Engineer: What is the starting design, and how does it sit on its target?

The target is mycothiol acetyltransferase from Pseudonocardia: MTTTVHRLGPDDWELAREVRLASIREELGADSAFLRELAAMEQAAWRGVLARHVRFAAQHDGRPIGTVCWRPSDEPDEGLLHGMWVCPTARGTGLAGRLVDAVVAVAGEHGRHRLSLKVEPGNARALAFYTRTGFRVVPGEGGAAALVVMTRDLRRP

The starting minibinder, 63 residues long, is: MEKYKKIIRYFFPEASEESVEKILKIGLEDAEKAGDFSNLRFARIIQLFADTLPDEDLPDFFK

Modelled complex:
Amino acid sequence: MTTTVHRLGPDDWELAREVRLASIREELGADSAFLRELAAMEQAAWRGVLARHVRFAAQHDGRPIGTVCWRPSDEPDEGLLHGMWVCPTARGTGLAGRLVDAVVAVAGEHGRHRLSLKVEPGNARALAFYTRTGFRVVPGEGGAAALVVMTRDLRRP
Amino acid sequence: MEKYKKIIRYFFPEASEESVEKILKIGLEDAEKAGDFSNLRFARIIQLFADTLPDEDLPDFFK
Repeated sequence: MTTTVHRLGPDDWELAREVRLASIREELGADSAFLRELAAMEQAAWRGVLARHVRFAAQHDGRPIGTVCWRPSDEPDEGLLHGMWVCPTARGTGLAGRLVDAVVAVAGEHGRHRLSLKVEPGNARALAFYTRTGFRVVPGEGGAAALVVMTRDLRRP
Repeated sequence: MEKYKKIIRYFFPEASEESVEKILKIGLEDAEKAGDFSNLRFARIIQLFADTLPDEDLPDFFK
């Protein structure tokens, strides 16, 4: 069986909820107050978010194994990659690269030729991955959150 | 507390003060349960929340 990546619409809200909660559970644990609050979100809220923002899910044999989101930035020509998650058993398989490719395609559809993202500075795996795929660190951009900001120019091969 | 609100505002620049206070309350509860009040962990948590809900959905979410 194969791994598929597809864009989620409002009618995919159950899948969107499932994959997002799985990512938060892995990152923060089952007792997280944020997991509790987001698990309580109603269908209408999930459908609303999906109608406004671009979200992708990756599935293997119908099971969600990853996700990524894209939205336009307030900065001209820029889009934001956010919400990247690949389940532990799918890491190192090239899936994150396929998710980035989906976001690049959507950025192009919206006429945005630069992507930016924010990464926790201690996440060496993510930093290495984004560097390999053409992102570079923008010094001094983390602000109050102290995150690392990385950008990629989509017009460069 | 003011540092945490600044972190929330970094991800939710247009959120009402009421929404910021509610997000702060949830974030502090999470930090207390984890025993970790570091700014970096707090920023990661808020980022995960913002990845799910943009500013414009916060009023409906907190109803």

Analyst: All structures and binding outcomes here are computed predictions, not measurements. The binder has four helices. Helix 1 meets the target loop around A145, and helix 2 lies against target A33 and F34. Helix 3 runs across the site from target P121 to H82 and R55, and helix 4 reaches target M41 and R52.

Engineer: What does L53S do, in the loop after helix 3?

Analyst: It ranks lower than the start. Leucine rests against target L38 and M41, whereas the small, polar serine only grazes target H53. Losing that hydrophobic cover is the likely cost.

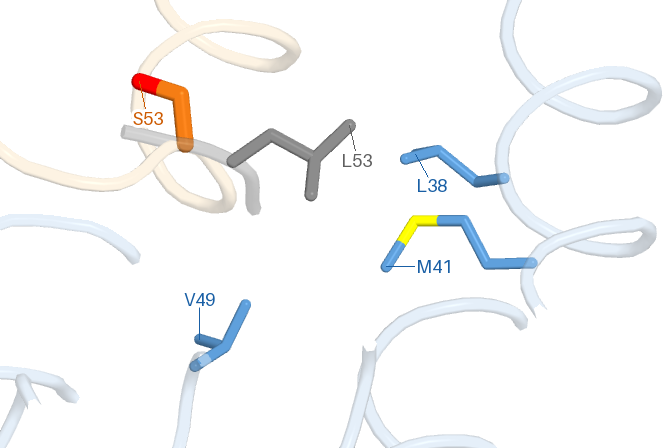
L53S near target L38, M41 and V49, with the old side chain gray, the new one orange and target residues blue. In every panel, a dashed line is a polar contact in that particular model; a bond that most other predictions lack is treated as absent in the text.

Engineer: And F11I, in helix 1?

Analyst: The ranking hardly moves, so the start remains the current lead. Phenylalanine lies on target A145 and L147, while isoleucine just brushes A145, suggesting that the ring's packing is dispensable here.

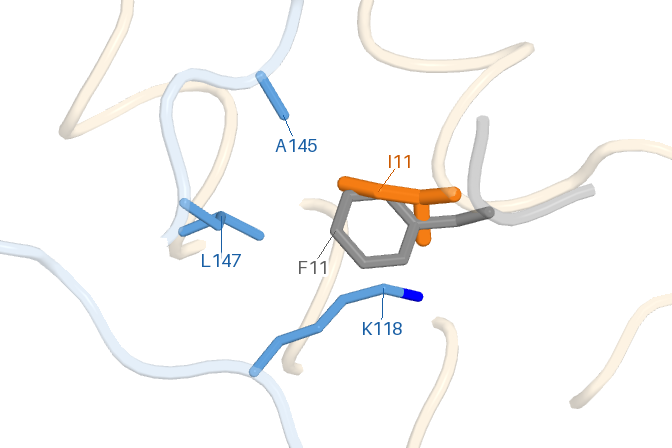
F11I beside target K118, A145 and L147.

Engineer: How does D57E fare in helix 4?

Analyst: It brings a large predicted loss. Aspartate forms a salt bridge with target R52, but glutamate finds no lasting partner, and the binder shifts. The charge is unchanged, so side-chain length probably matters.

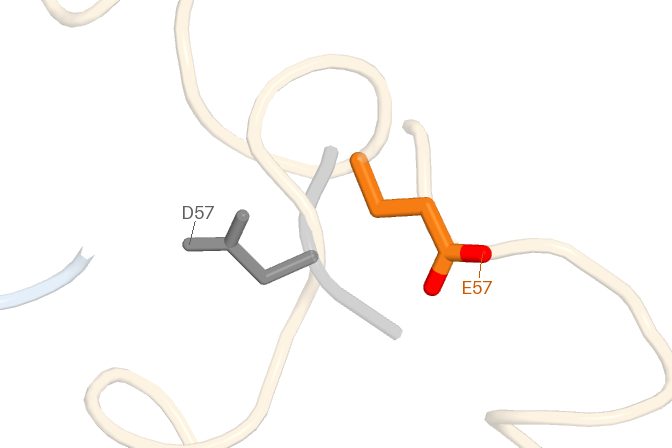
D57E, with the old binder laid onto the new pose.

Engineer: What about I23V+R44P?

Analyst: This variant is far less likely to bind, by the model. Binder I23 touched target F34 and binder R44 paired with target E27; now the binder cannot be placed reliably. Proline may disrupt helix 3, though neither edit is tested alone.

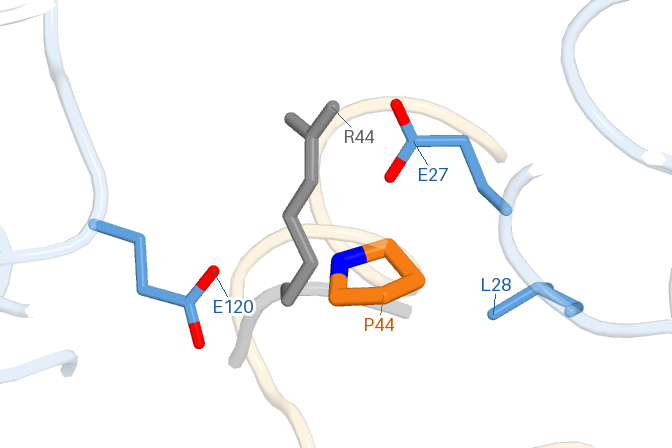
R44P laid onto the earlier design's pose, near target E27, L28 and E120.

Engineer: What happens with Q47L, in helix 3?

Analyst: It ranks about level and is not kept. Glutamine's hydrogen bond to the backbone of target K118 gives way to faint contact with target K118 and L147, so that bond appears optional.

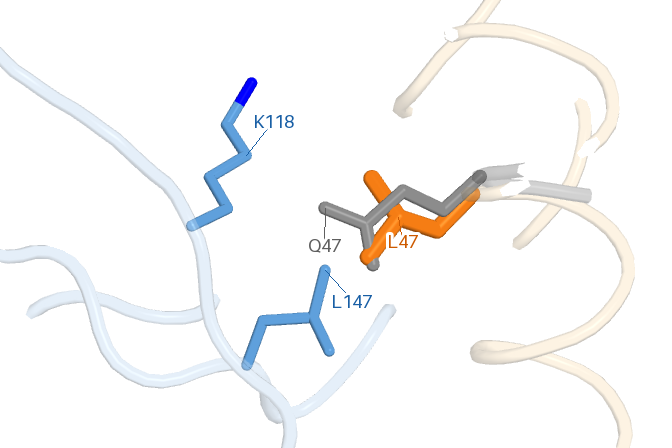
Q47L beside target K118 and L147.

Engineer: And K6Y+Q47I+D51H?

Analyst: The modelled interface deteriorates sharply. Tyrosine settles on target A144, and isoleucine trades the bond to target K118 for packing on target L147. Histidine still touches target H82 but loses aspartate's hydrogen bonds to it and to the target G83 backbone. That is a plausible cause, although three edits share the result.

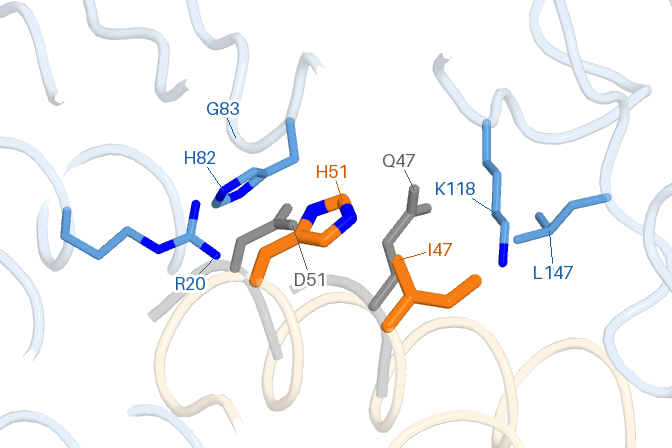
D51H and Q47I among target R20, H82, G83, K118 and L147.

Engineer: What comes of Y10E+I26V?

Analyst: A large predicted gain makes this the current lead. Tyrosine lay against target K118, G142, G143 and A145; glutamate instead hydrogen-bonds to the backbone of target A144 and A145. A carboxylate suits a loop's exposed amide groups, which may contribute. In helix 2, valine keeps target A33 and F34 but gives up E37. Neither edit can take sole credit.

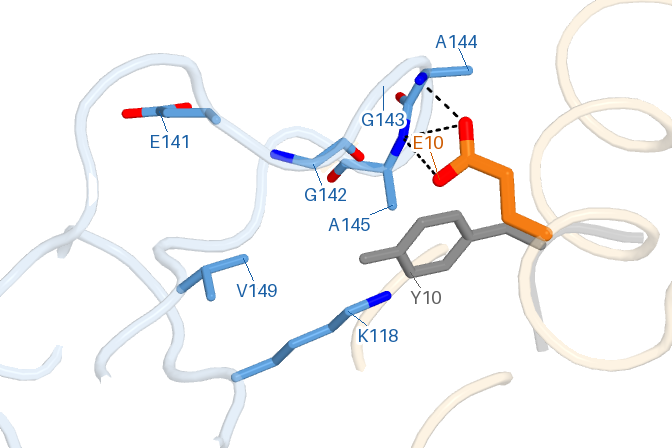
Y10E with target K118 and the loop from E141 to A145.

Engineer: On that lead, how does I7M+K33V do?

Analyst: It ranks far lower. In helix 1, isoleucine's packing on target A144 and A145 dwindles to a light touch. In helix 2, valine removes a charge clash with target R36, but also lysine's hydrogen bond to the target D31 backbone. The pose shifts, and either edit could be responsible.

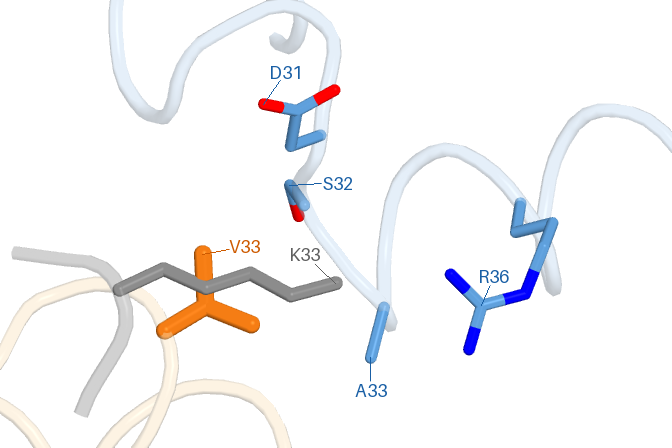
K33V near target D31, S32, A33 and R36.

Engineer: What about D51L alone?

Analyst: It is predicted to weaken binding greatly. Leucine fits against target R20, H82 and G83 but cannot make aspartate's hydrogen bonds to the last two. Histidine lost them too, so this site seems to favor a short carboxylate.

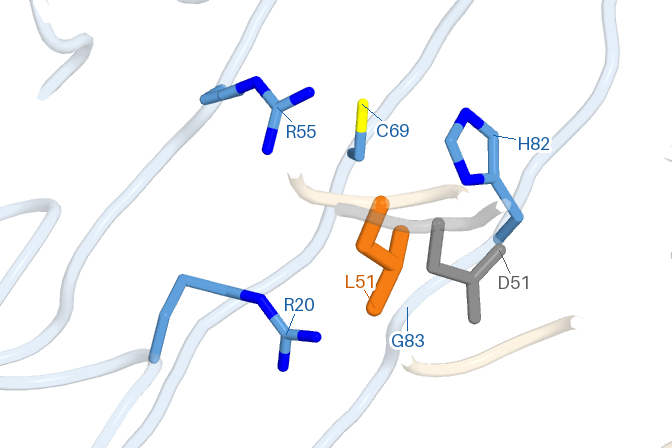
D51L among target R20, R55, H82 and G83.

Engineer: And F49M, in helix 3?

Analyst: The modelled interface improves, and this becomes the current lead. Both side chains contact target F34. Elsewhere, binder L53 now reaches that ring too, and binder E56 gains a salt bridge with target R52. Flexible methionine may let its neighbors settle better.

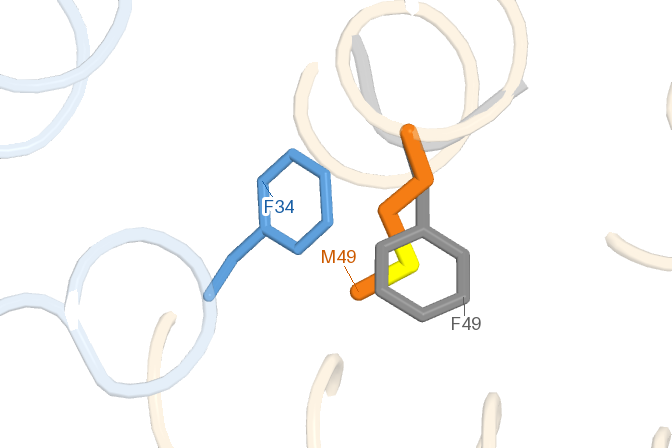
F49M against target F34.

Engineer: How does D30Y+L48V compare?

Analyst: It is much less likely to bind, by the model. Tyrosine keeps hydrogen bonds to target S32 and the F34 backbone but loses the one to the A33 backbone. Binder V26 and E29 also lose packing there, perhaps because the ring displaces helix 2. Valine, shorter than leucine, no longer reaches target I24. Both edits may contribute.

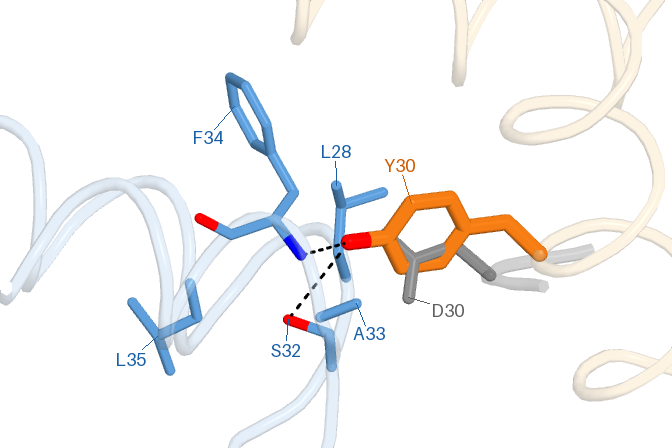
D30Y beside target L28, S32, A33 and F34.

Engineer: What does K6R+R41K do?

Analyst: Predicted binding is essentially unchanged, and the lead stays. Both edits preserve charge at the interface's edge: binder position 6 still skims target A144, and position 41 goes from no stable contact to grazing target L28.

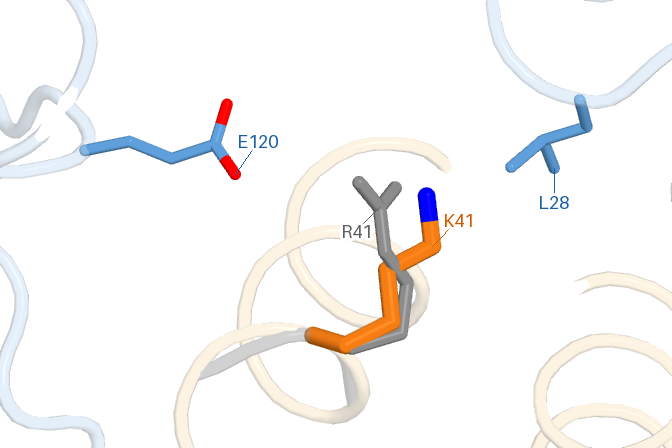
R41K near target L28 and E120.

Engineer: And E10H?

Analyst: It ranks about even, so glutamate stays. Histidine gives up the backbone bonds to target A144 and A145, but hydrogen-bonds to target K118 and leans on A145. Apparently this position has more than one workable polar arrangement and needs no negative charge.

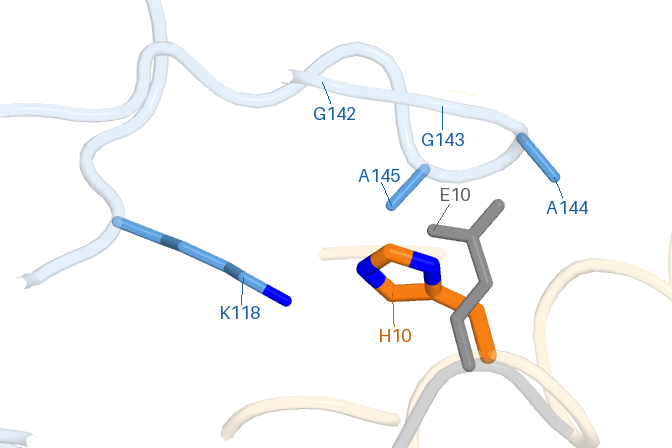
E10H with target K118, G143, A144 and A145.

Engineer: What about I7M by itself?

Analyst: There is no clear predicted gain or loss, and it is not kept. Methionine covers target A144 and A145 as isoleucine does. This points toward K33V in the earlier pair's loss, although the lead has changed since.

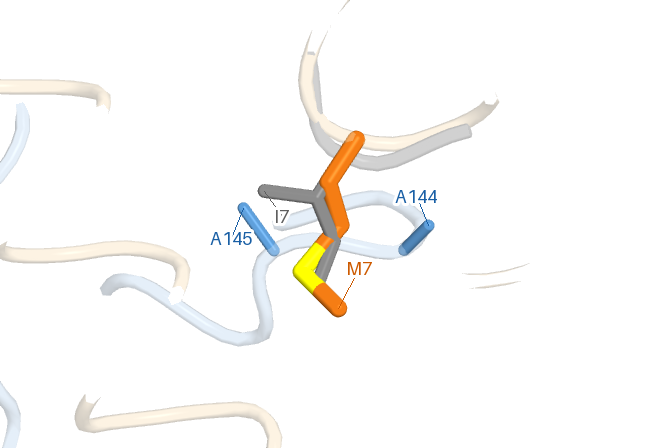
I7M against target A144 and A145.

Engineer: How does K6R+F62L turn out?

Analyst: It roughly ties with the current lead, which stands. Arginine again only skims target A144, and leucine in helix 4 preserves phenylalanine's contact with target E37, so a ring seems unnecessary there.

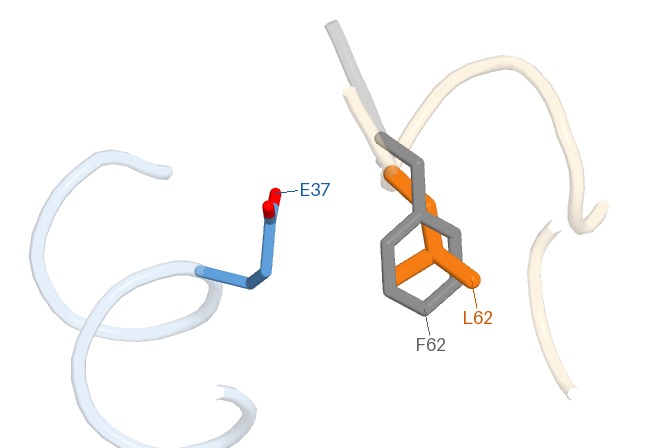
F62L beside target E37.

Engineer: And L40A, early in helix 3?

Analyst: The ranking holds steady, and the edit is not carried forward. Alanine still touches target P121. Binder R44 loses its salt bridge to target E120 while binder R41 gains bridges to target E27 and E120, possibly compensating.

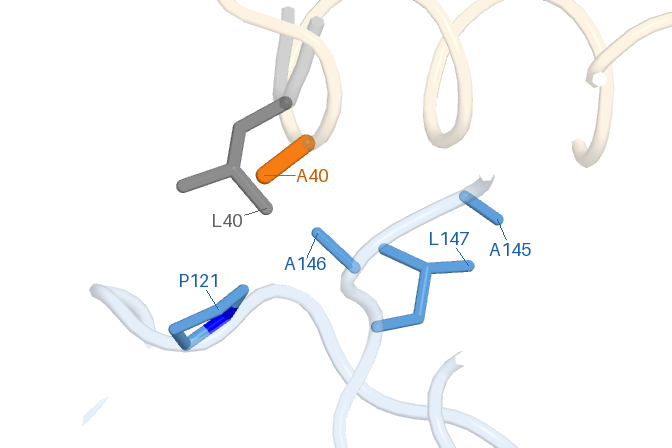
L40A near target P121, A145 and L147.

Engineer: What happens with V26I+L40F+P54S?

Analyst: It is predicted to strengthen binding and becomes the current lead. The restored isoleucine regains target E37, and phenylalanine spans target E120 as well as P121. In the binder's loop, serine exchanges proline's packing on target V49 and R52 for a hydrogen bond to target H53, which binder D57 now bonds to as well. Broader packing and new polar contacts could both help, but their shares are unresolved.

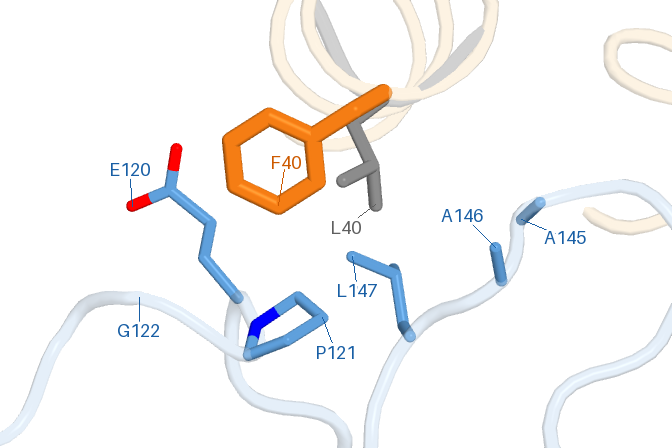
L40F beside target E120, P121 and G122.

Engineer: And F11I+R41M+L48M?

Analyst: That variant ranks lower. Binder position 11 loses target A145, position 41 loses its light touch on target E27 and L28, and position 48 keeps target I24, E27 and L28. Since F11I alone was neutral on the starting design, the contacts offer no clear explanation.

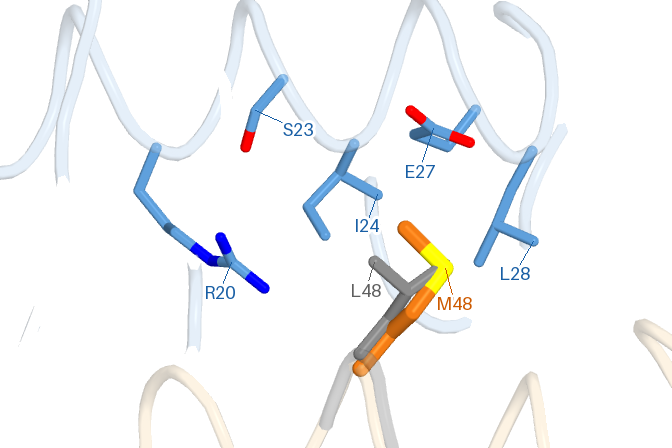
L48M among target R20, I24, E27 and L28.

Engineer: Which design ranks highest overall?

Analyst: The one carrying Y10E+L40F+F49M+P54S, with position 26 back at isoleucine. By the model, it is far more likely to bind than the start, and its interface is confidently predicted.

Its sequence is: MEKYKKIIREFFPEASEESVEKILKIGLEDAEKAGDFSNFRFARIIQLMADTLSDEDLPDFFK

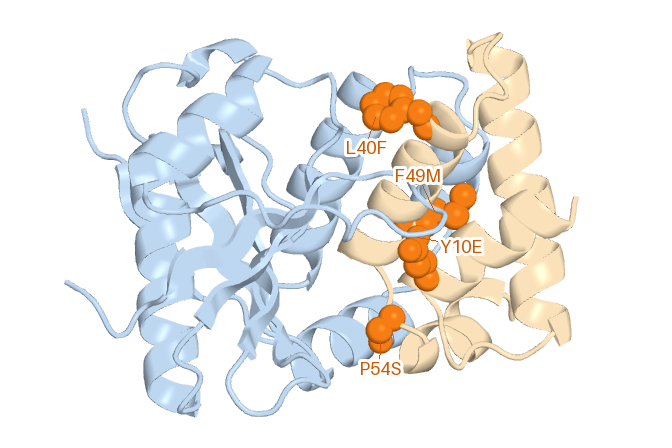
The whole final complex, with the target pale blue, the binder pale orange and side chains that differ from the start as orange spheres.

Engineer: So what does this target want from a binder?

Analyst: The predictions most clearly favor two short acidic side chains: binder D51 against target H82 and G83, and binder D57 against target R52. They also favor hydrophobic cover, with methionine over phenylalanine at binder position 49, on target F34, and leucine over serine at 53, by target M41.

Combined edits give less direct support for a hydrogen-bonding side chain at binder position 10, where glutamate and histidine rank alike, and for binder I26, F40 and S54 together. Binder positions 7, 11 and 47 each tolerate a hydrophobic swap.

The predictions argue against lengthening binder D57, putting leucine at 51 or shrinking L53 to serine. With less certainty about the individual edits, they also disfavor proline within helix 3, histidine at 51, tyrosine at 30 and valine at 33 or 48.